Designing a nanobody against the regulator of nucleoside diphosphate kinase

The target is the regulator of nucleoside diphosphate kinase from Sunxiuqinia elliptica.

Target sequence: MLISTIDFDKITQQLRTIEQTYYTKFEFINMLREKLGKAQKVPPQEIPSDVVTMNSVVQLKQVNTTTVLNMKLVYPEWENIREHKLSIFSALGIAVFLSRIGDEVTYSTWKKDNQIKILDIPFQPEANGHFTVKTA

Starting nanobody, numbered sequentially rather than by an antibody scheme: EVQLVESGGGVVQPGGSLRLSCAASGSADFVFMMAWYRQAPGKQRELVALILDYDTTRSADSVKGRFTISRVNAKDTVYLQMNSLRPEDTALYYCYMYAADGGRYVDYWGQGTLVTVSS

Here is the predicted structure of the unmutated complex.
């Protein structure tokens, strides 16, 4: 599992701030911290194009359904559910972050469990030369 | 497909409290958020509070500190706890869900439950 040094640094900074403001449930923050601790940190130029990174547009499928979604994985200040911009600190955001095309991950929602497949990454900042990503 | 059923509305004196419930039946492929909206006579429908799939919540400024949206784990039920009620809170309160279902994005609305704050 690979993370860019830019994404690692910014998420770590945001975790300190966001934990004070938005989240009281410790288990979700621990899931993100576990990913951050396990991931190998690499320069953004070395991130494979099939990895879900911050500000990526991701195409998802709920397994056993026909539903396919595009979403953008964003920092919380840019969250807009109606525009399908989902926060890194959401359950779905944490589940898909650093996953690769073809991976299946569990996403918990109002139902018990959903299995989500990463179909494609129509836009990844690193694959498009965006190594100091500004919010778009 | 989802059906939303509200309950808990009624008549209450200023300063009182009510708890609204919204039960969701059926299913959708993805549920992005649930929310409470309200509409007073002659006014546009407005967001009161929302809850995201990870229990992140937001409330309108007019109800912050007085209204709390919540849900119970393992249930498709959302609550709105309304404290320190004022006459201007009188409205029809709607449960709302934003979801993806059958290959499309869908807004689901309940029928509404009436809250009247009156002496």
């Amino acid at each position: 599992m690979l993370i860019s040094t830019i994404d690692f640094d910014k998420i770590t900074q945001q975790l300190r701030t966001i934990e004070q403001t938005y989240y009281t449930k410790f288990e979700f923050i621990n899931m993100l911290r576990e990913k951050l601790g396990k991931a190998q940190k690499v320069p953004p130029q070395e991130i494979p194009s099939d990895v879900v990174t911050m500000n990526s547009v991701v195409q998802l499928k709920q397994v056993n359904t026909t539903t396919v979604l595009n979403m953008k994985l964003v920092y919380p200040e840019w969250e807009n559910i109606r525009e399908h911009k989902l926060s890194i600190f959401s359950a779905l955001g944490i589940a898909v972050f650093l996953s690769r095309i073809g991976d299946e991950v569990t996403y918990s929602t109002w139902k018990k469990d959903n299995q989500i497949k990463i179909l494609d990454i129509p836009f990844q900042p690193e694959a498009n030369g965006h190594f100091t990503v500004k919010t778009a | 497909e989802v059906q939303l059923v509200e309950s808990g509305g009624g008549v209450v004196q200023p300063g009182g409290s009510l708890r609204l419930s919204c039960a969701a039946s059926g299913s959708a492929d993805f549920v992005f958020m649930m929310a409470w909206y309200r509409q007073a006579p002659g006014k546009q429908r407005e967001l009161v509070a929302l809850i995201l799939d990870y229990d992140t919540t937001r409330s309108a400024d007019s109800v912050k500190g007085r209204f709390t949206i919540s849900r119970v784990n393992a249930k498709d039920t959302v609550y709105l706890q309304m404290n320190s009620l004022r006459p201007e809170d009188t409205a029809l309160y709607y449960c709302y869900m934003y979801a993806a279902d059958g290959g499309r994005y869908v807004d689901y609305w309940g029928q509404g439950t009436l809250v009247t704050v009156s002496s």

All structures here are computed, and each outcome comes from comparing modelled interfaces rather than from measurement.

Problem: Binder F30 in CDR1 rests against target Q62, T67, L69, Y107 and I116, while D101 in CDR3 grazes target T67. What does F30S/D101H do to the starting design?

Solution: It is predicted to be deleterious, so the start remains the current lead. No reliable bound arrangement emerges. Serine is probably too small and polar to fill the ring's largely hydrophobic site, though D101H may contribute.

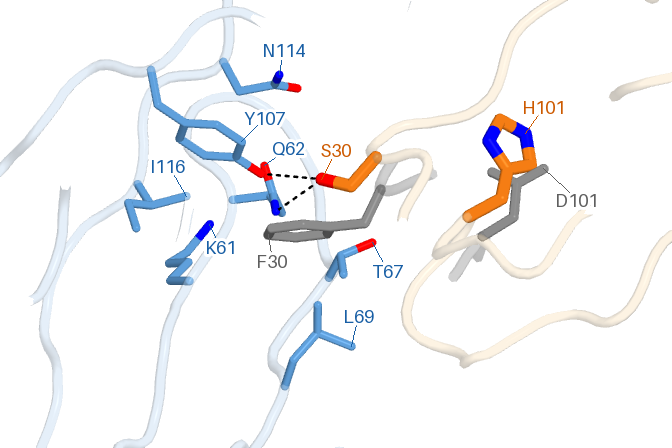
F30S/D101H near target Q62, L69, Y107 and I116, with old side chains gray, new ones orange and target residues blue. Throughout, dashed lines are the polar contacts of just the one model drawn; the discussion ignores those that don't recur across predictions.

Problem: Binder F32 contacts target L69 and I81, and binder T56 brushes target Y23. Binder Y98 lies against target I81 and R82 and hydrogen bonds to H84. How does F32L/T56N/Y98F fare?

Solution: This is a predicted gain, and it becomes the current lead. Binder L32 hardly reaches target I81, but N56 hydrogen bonds to the target's F89 backbone, and F98 sits against target I81, R82 and H84. Binder M33 and Y37 also engage target R82, while a few contacts elsewhere lapse. A better fit around target I81 and R82 may explain the gain, but no mutation can be singled out.

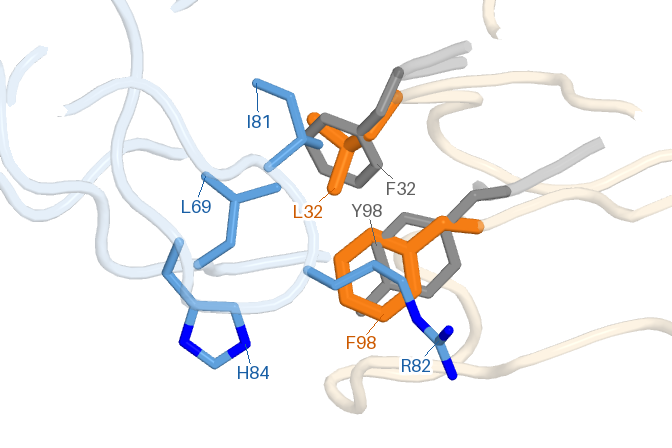
F32L/Y98F beside target L69, I81, R82 and H84.

Problem: In CDR2, L52 touches target I81, and N56 bonds to the backbone of target F89. What follows from L52E/N56E?

Solution: A large predicted loss follows, with no dependable placement of the binder. Two new carboxylates plausibly suit neither the target's hydrophobic I81 nor its nearby acidic E79.

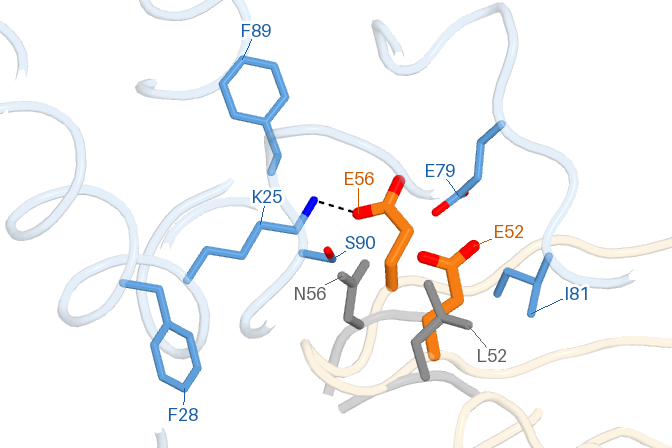
L52E/N56E near target E79, I81 and F89.

Problem: Binder D29 hydrogen bonds to target T67 and, through its own backbone, to target Q62. Binder D107 forms a salt bridge with target R82. What is the effect of D29N/D107V?

Solution: The pair is predicted to be strongly deleterious, and the bound position becomes uncertain. Valine cannot form the salt bridge, a likely cost, although the binder also loses its charge at 29.

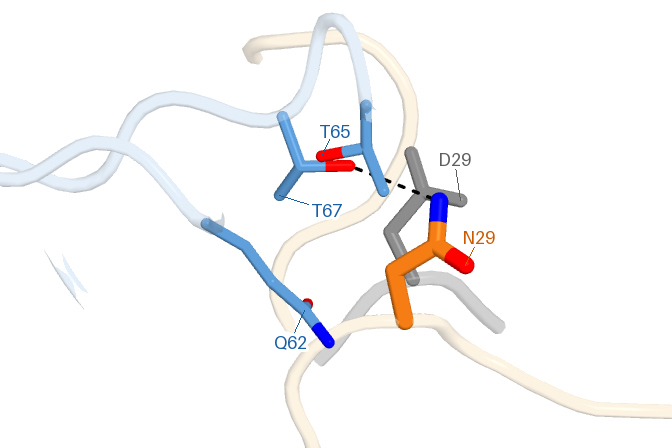
D29N beside target Q62, T65 and T67.

Problem: Binder D29 bonds to target Q62 and T67, binder R58 pairs with target E79, and binder G103 skims target T67. How does D29K/R58W/G103R compare with the current lead?

Solution: It gives a large predicted loss and no trustworthy complex. Removing the salt bridge, reversing the charge at 29 and enlarging a glycine could each be responsible.

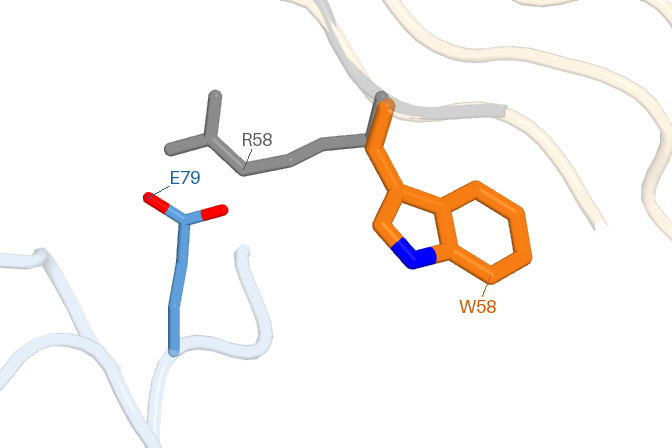
R58W near target E79, with the variant laid onto the earlier design's pose.

Problem: In CDR2, D53 hydrogen bonds to the backbone of target A91, and Y54 leans on target S108. What does D53Q/Y54S do?

Solution: It is predicted to be deleterious. Binder Q53 bonds to the target's L92 backbone and touches T109, while binder S54 bonds to target E79 and touches S90. However, binder D29 loses its backbone bond to target Q62, and binder F30 leaves target Y107. The new CDR2 contacts may come at the expense of CDR1's fit.

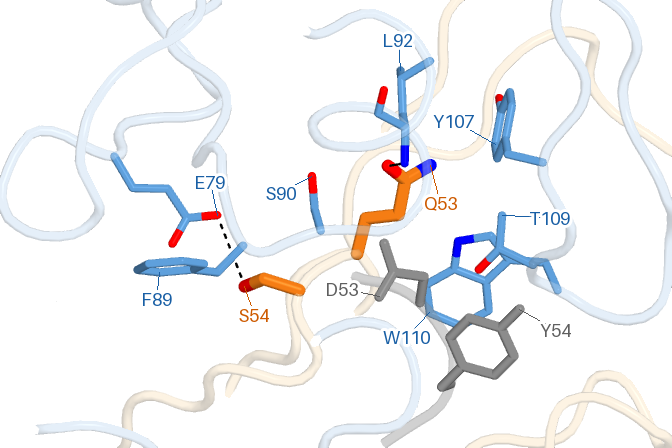
D53Q/Y54S among target E79, S90, L92 and T109.

Problem: In CDR3, F98 covers target I81, R82 and H84. Binder Y105 lies on target L69 and H84 and bonds to the N70 backbone. What happens with F98S/Y105H?

Solution: The predicted loss is large, and the binder cannot be placed with confidence. Smaller, more polar side chains probably fail to cover the surface around target H84.

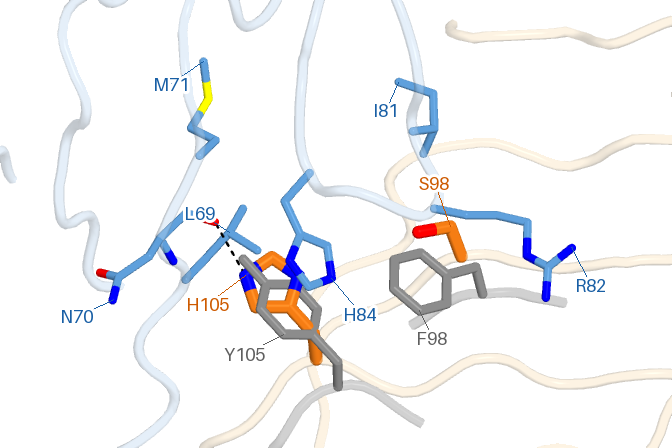
F98S/Y105H near target L69, N70, I81, R82 and H84.

Problem: Binder D29 bonds to target Q62 and T67, and binder F30 nestles among target Q62, L69, Y107 and I116. How does D29L/F30Q fare?

Solution: It is predicted to be strongly deleterious, leaving no reliable contacts to inspect. A nonpolar side chain now occupies a hydrogen-bonding position and a polar one a hydrophobic position, so both may be mismatched.

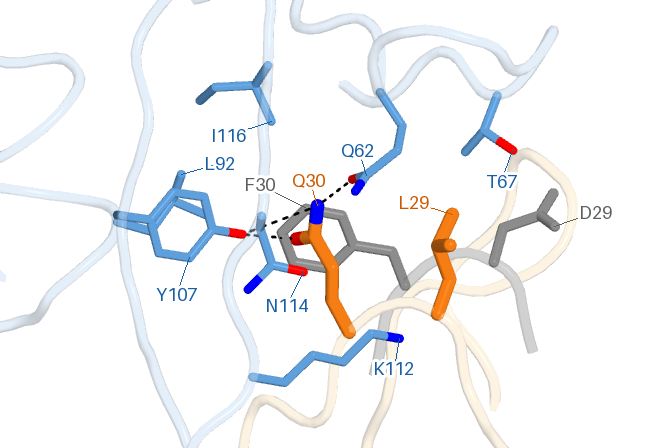
D29L/F30Q near target Q62, T67, Y107 and I116.

Problem: Binder L52 meets target I81, and binder R58 makes the salt bridge to target E79. What does L52V/R58Y bring?

Solution: It brings a large predicted loss. Binder V52 still meets target I81, but Y58 finds no lasting partner, and binder A100 leaves target L69. The missing salt bridge is the likeliest cause.

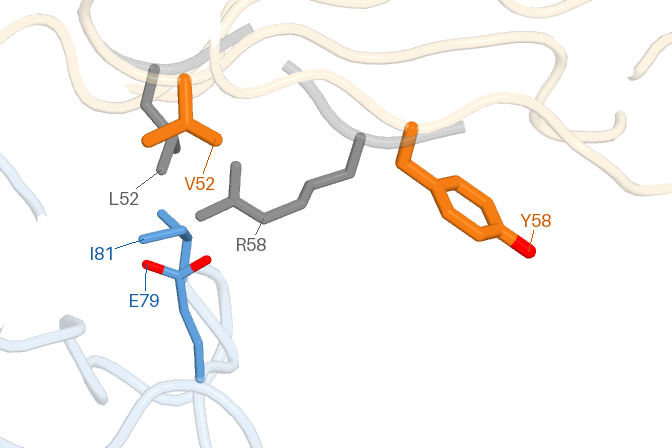
L52V/R58Y beside target E79 and I81.

Problem: Binder L52 and Y54 touch target I81 and S108, respectively. Does L52I/Y54E help or hurt?

Solution: The design is predicted to be deleterious. Binder I52 contacts target E79 and I81 and makes a backbone hydrogen bond to W110. Binder E54 only skims target S108 through K111, and binder A100 leaves target L69. The lost packing may outweigh the additions, but the contacts do not settle this.

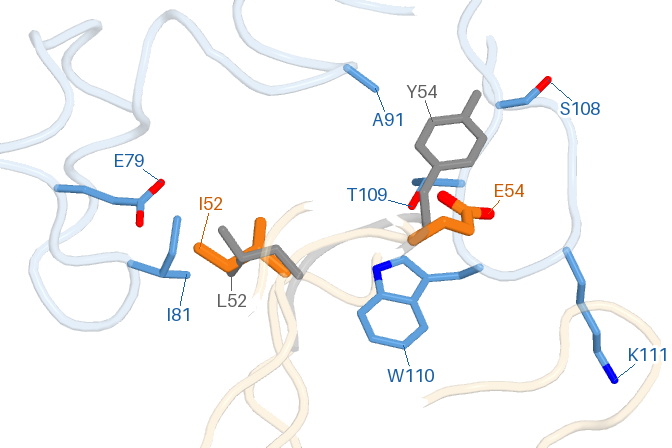
L52I/Y54E near target E79, I81, S108 and W110.

Problem: Binder D29 bonds to target Q62 and T67, while binder Y105 combines packing against target L69 and H84 with a bond to the N70 backbone. What about D29Y/Y105L?

Solution: The result is a large predicted loss. Binder L105 keeps both packing partners, but Y29 merely brushes target Q62. The hydrogen bonds at both positions are gone, suggesting that nonpolar contact alone is not enough here.

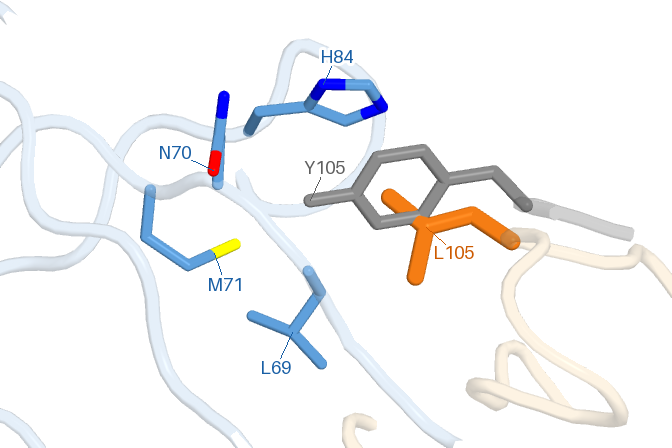
Y105L beside target L69, N70, M71 and H84.

Problem: Binder F30 sits among target Q62, L69, Y107 and I116, and binder Y54 touches target S108. Binder Y96 both lies against and hydrogen bonds to target R82. How does F30Y/Y54K/Y96S do?

Solution: It is predicted to be strongly deleterious. Binder Y30 bonds to target Y107 and reaches L92, but leaves Q62 and I116. Binder K54 has no steady partner, and S96 keeps the bond to target R82 without the packing. Reduced packing across these sites is a plausible explanation.

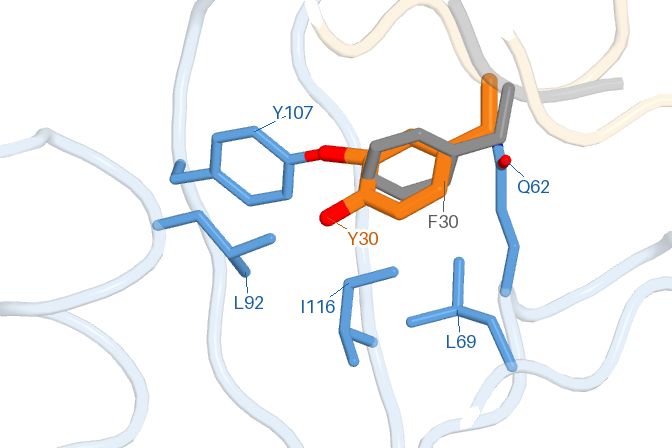
F30Y among target Q62, L69, L92, Y107 and I116.

Problem: Binder D29 bonds to target Q62 and T67, and binder Y105 engages target L69, N70 and H84. What is the effect of D29Q/Y105W?

Solution: A predicted loss results. Binder Q29 retains only the bond to target T67, and W105 only the contact with target L69. Binder M33 and Y37 also let go of target R82. The larger side chains may disturb the geometry that supported those contacts.

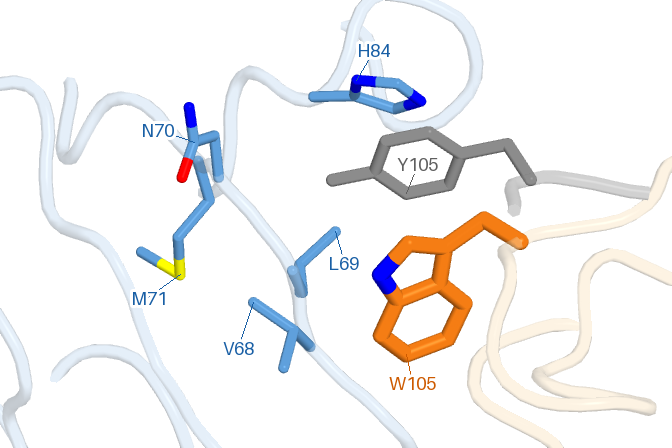
Y105W near target V68, L69, N70 and H84.

Problem: Binder Y54 rests on target S108, and binder D55 scarcely reaches target K25. What does Y54I/D55Y do?

Solution: The pair is predicted to be deleterious. Binder Y55 lies against target F26 and F28, while I54 makes no stable contact. Either the loss at 54 outweighs the new packing or tyrosine fits imperfectly at 55; the contacts cannot say which.

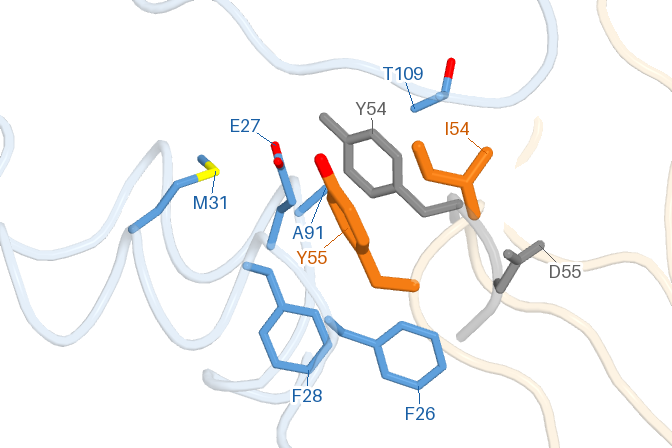
Y54I/D55Y near target F26, F28 and T109, with the old binder laid onto the new pose.

Problem: Again binder Y54 touches target S108, and binder D55 grazes target K25. What does Y54E/D55M do?

Solution: It is predicted to be beneficial and becomes the current lead. Binder M55 settles among target F26, F28, I29 and F89, and binder E54 touches target F28 and bonds to the W110 backbone. Flexible, nonpolar methionine probably suits this hydrophobic cluster better than aspartate. Since Y54E also appeared in a losing design, its value may depend on its neighbors.

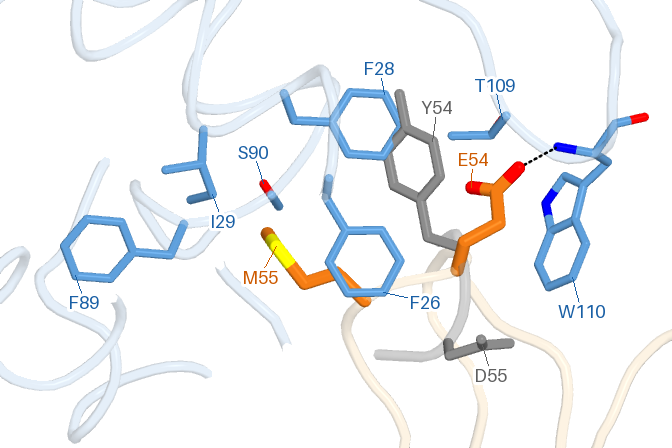
Y54E/D55M among target F26, F28, I29, F89 and W110, with the old binder laid onto the new pose.

Problem: Binder L52 now touches target E79 and I81, and the backbone of binder G103 bonds to target T67. How does L52V/G103H fare?

Solution: This predicted gain is carried forward as the current lead. Binder V52 keeps target I81, H103 lies against target V68, and binder G102 bonds to V68, backbone to backbone. Binder N56 switches its hydrogen bond from target F89 to E79. Closer pairing of CDR3 with the target strand may be the reason, though the smaller side chain at 52 could also help.

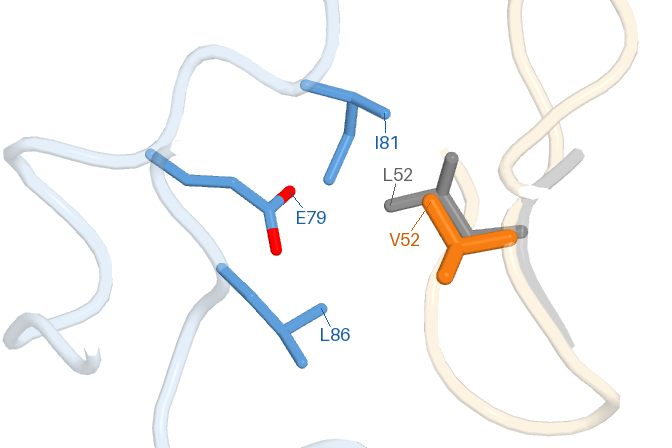
L52V beside target E79, I81 and L86.

Problem: Binder F30 now contacts target Q62, L69, L92 and I116, and binder M55 contacts target F26, F28, I29 and F89. What happens with F30I/M55S?

Solution: It is predicted to be deleterious. Binder I30 touches target Q62, T67 and L69 but misses L92 and I116, and binder S55 keeps only target F28. Both hydrophobic sites are probably underfilled.

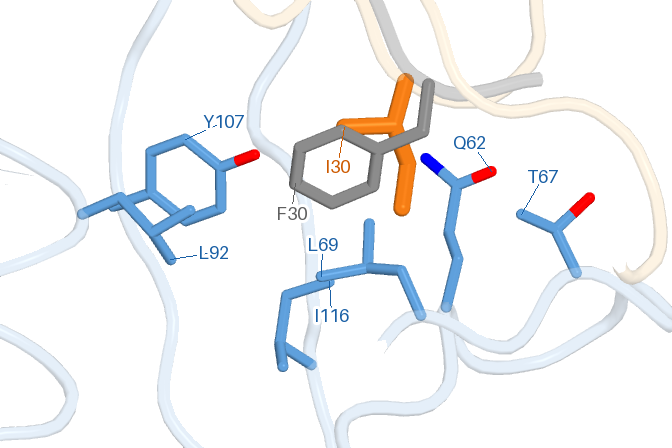
F30I near target Q62, T67, L69, L92 and I116.

The best design overall carries F32L/L52V/Y54E/D55M/T56N/Y98F/G103H. It is a large predicted gain over the start, with a confidently modelled interface.

Final sequence: EVQLVESGGGVVQPGGSLRLSCAASGSADFVLMMAWYRQAPGKQRELVALIVDEMNTRSADSVKGRFTISRVNAKDTVYLQMNSLRPEDTALYYCYMFAADGHRYVDYWGQGTLVTVSS

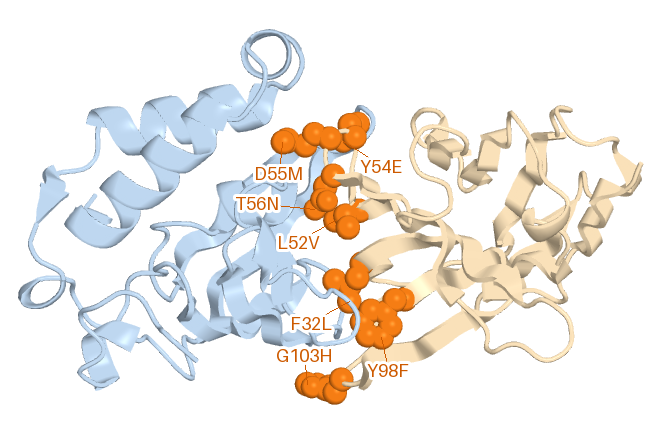
The whole final complex, with the target pale blue, the binder pale orange and side chains that differ from the start as orange spheres.

Because mutations always came in groups, the preferences at single positions are inferences. The predictions favor filling two hydrophobic sites: phenylalanine at binder 30 against target L69, L92 and I116, and methionine at binder 55 against target F26, F28, I29 and F89. They also favor aromatic rings at binder 96, 98 and 105, over target L69, I81, R82 and H84, and an aliphatic side chain at binder 52 beside target I81.

Among polar contacts, they favor salt bridges from binder R58 to target E79 and from binder D107 to target R82. Hydrogen bonds from binder D29, G102 and Y105 hold the target stretch from Q62 to N70, with binder H103 against target V68, while binder D53 and E54 bond to the target backbone at A91 and W110. The predictions argue against shrinking the aromatic anchors, replacing binder D29, breaking either salt bridge, or placing acids at binder 52 and 56 together.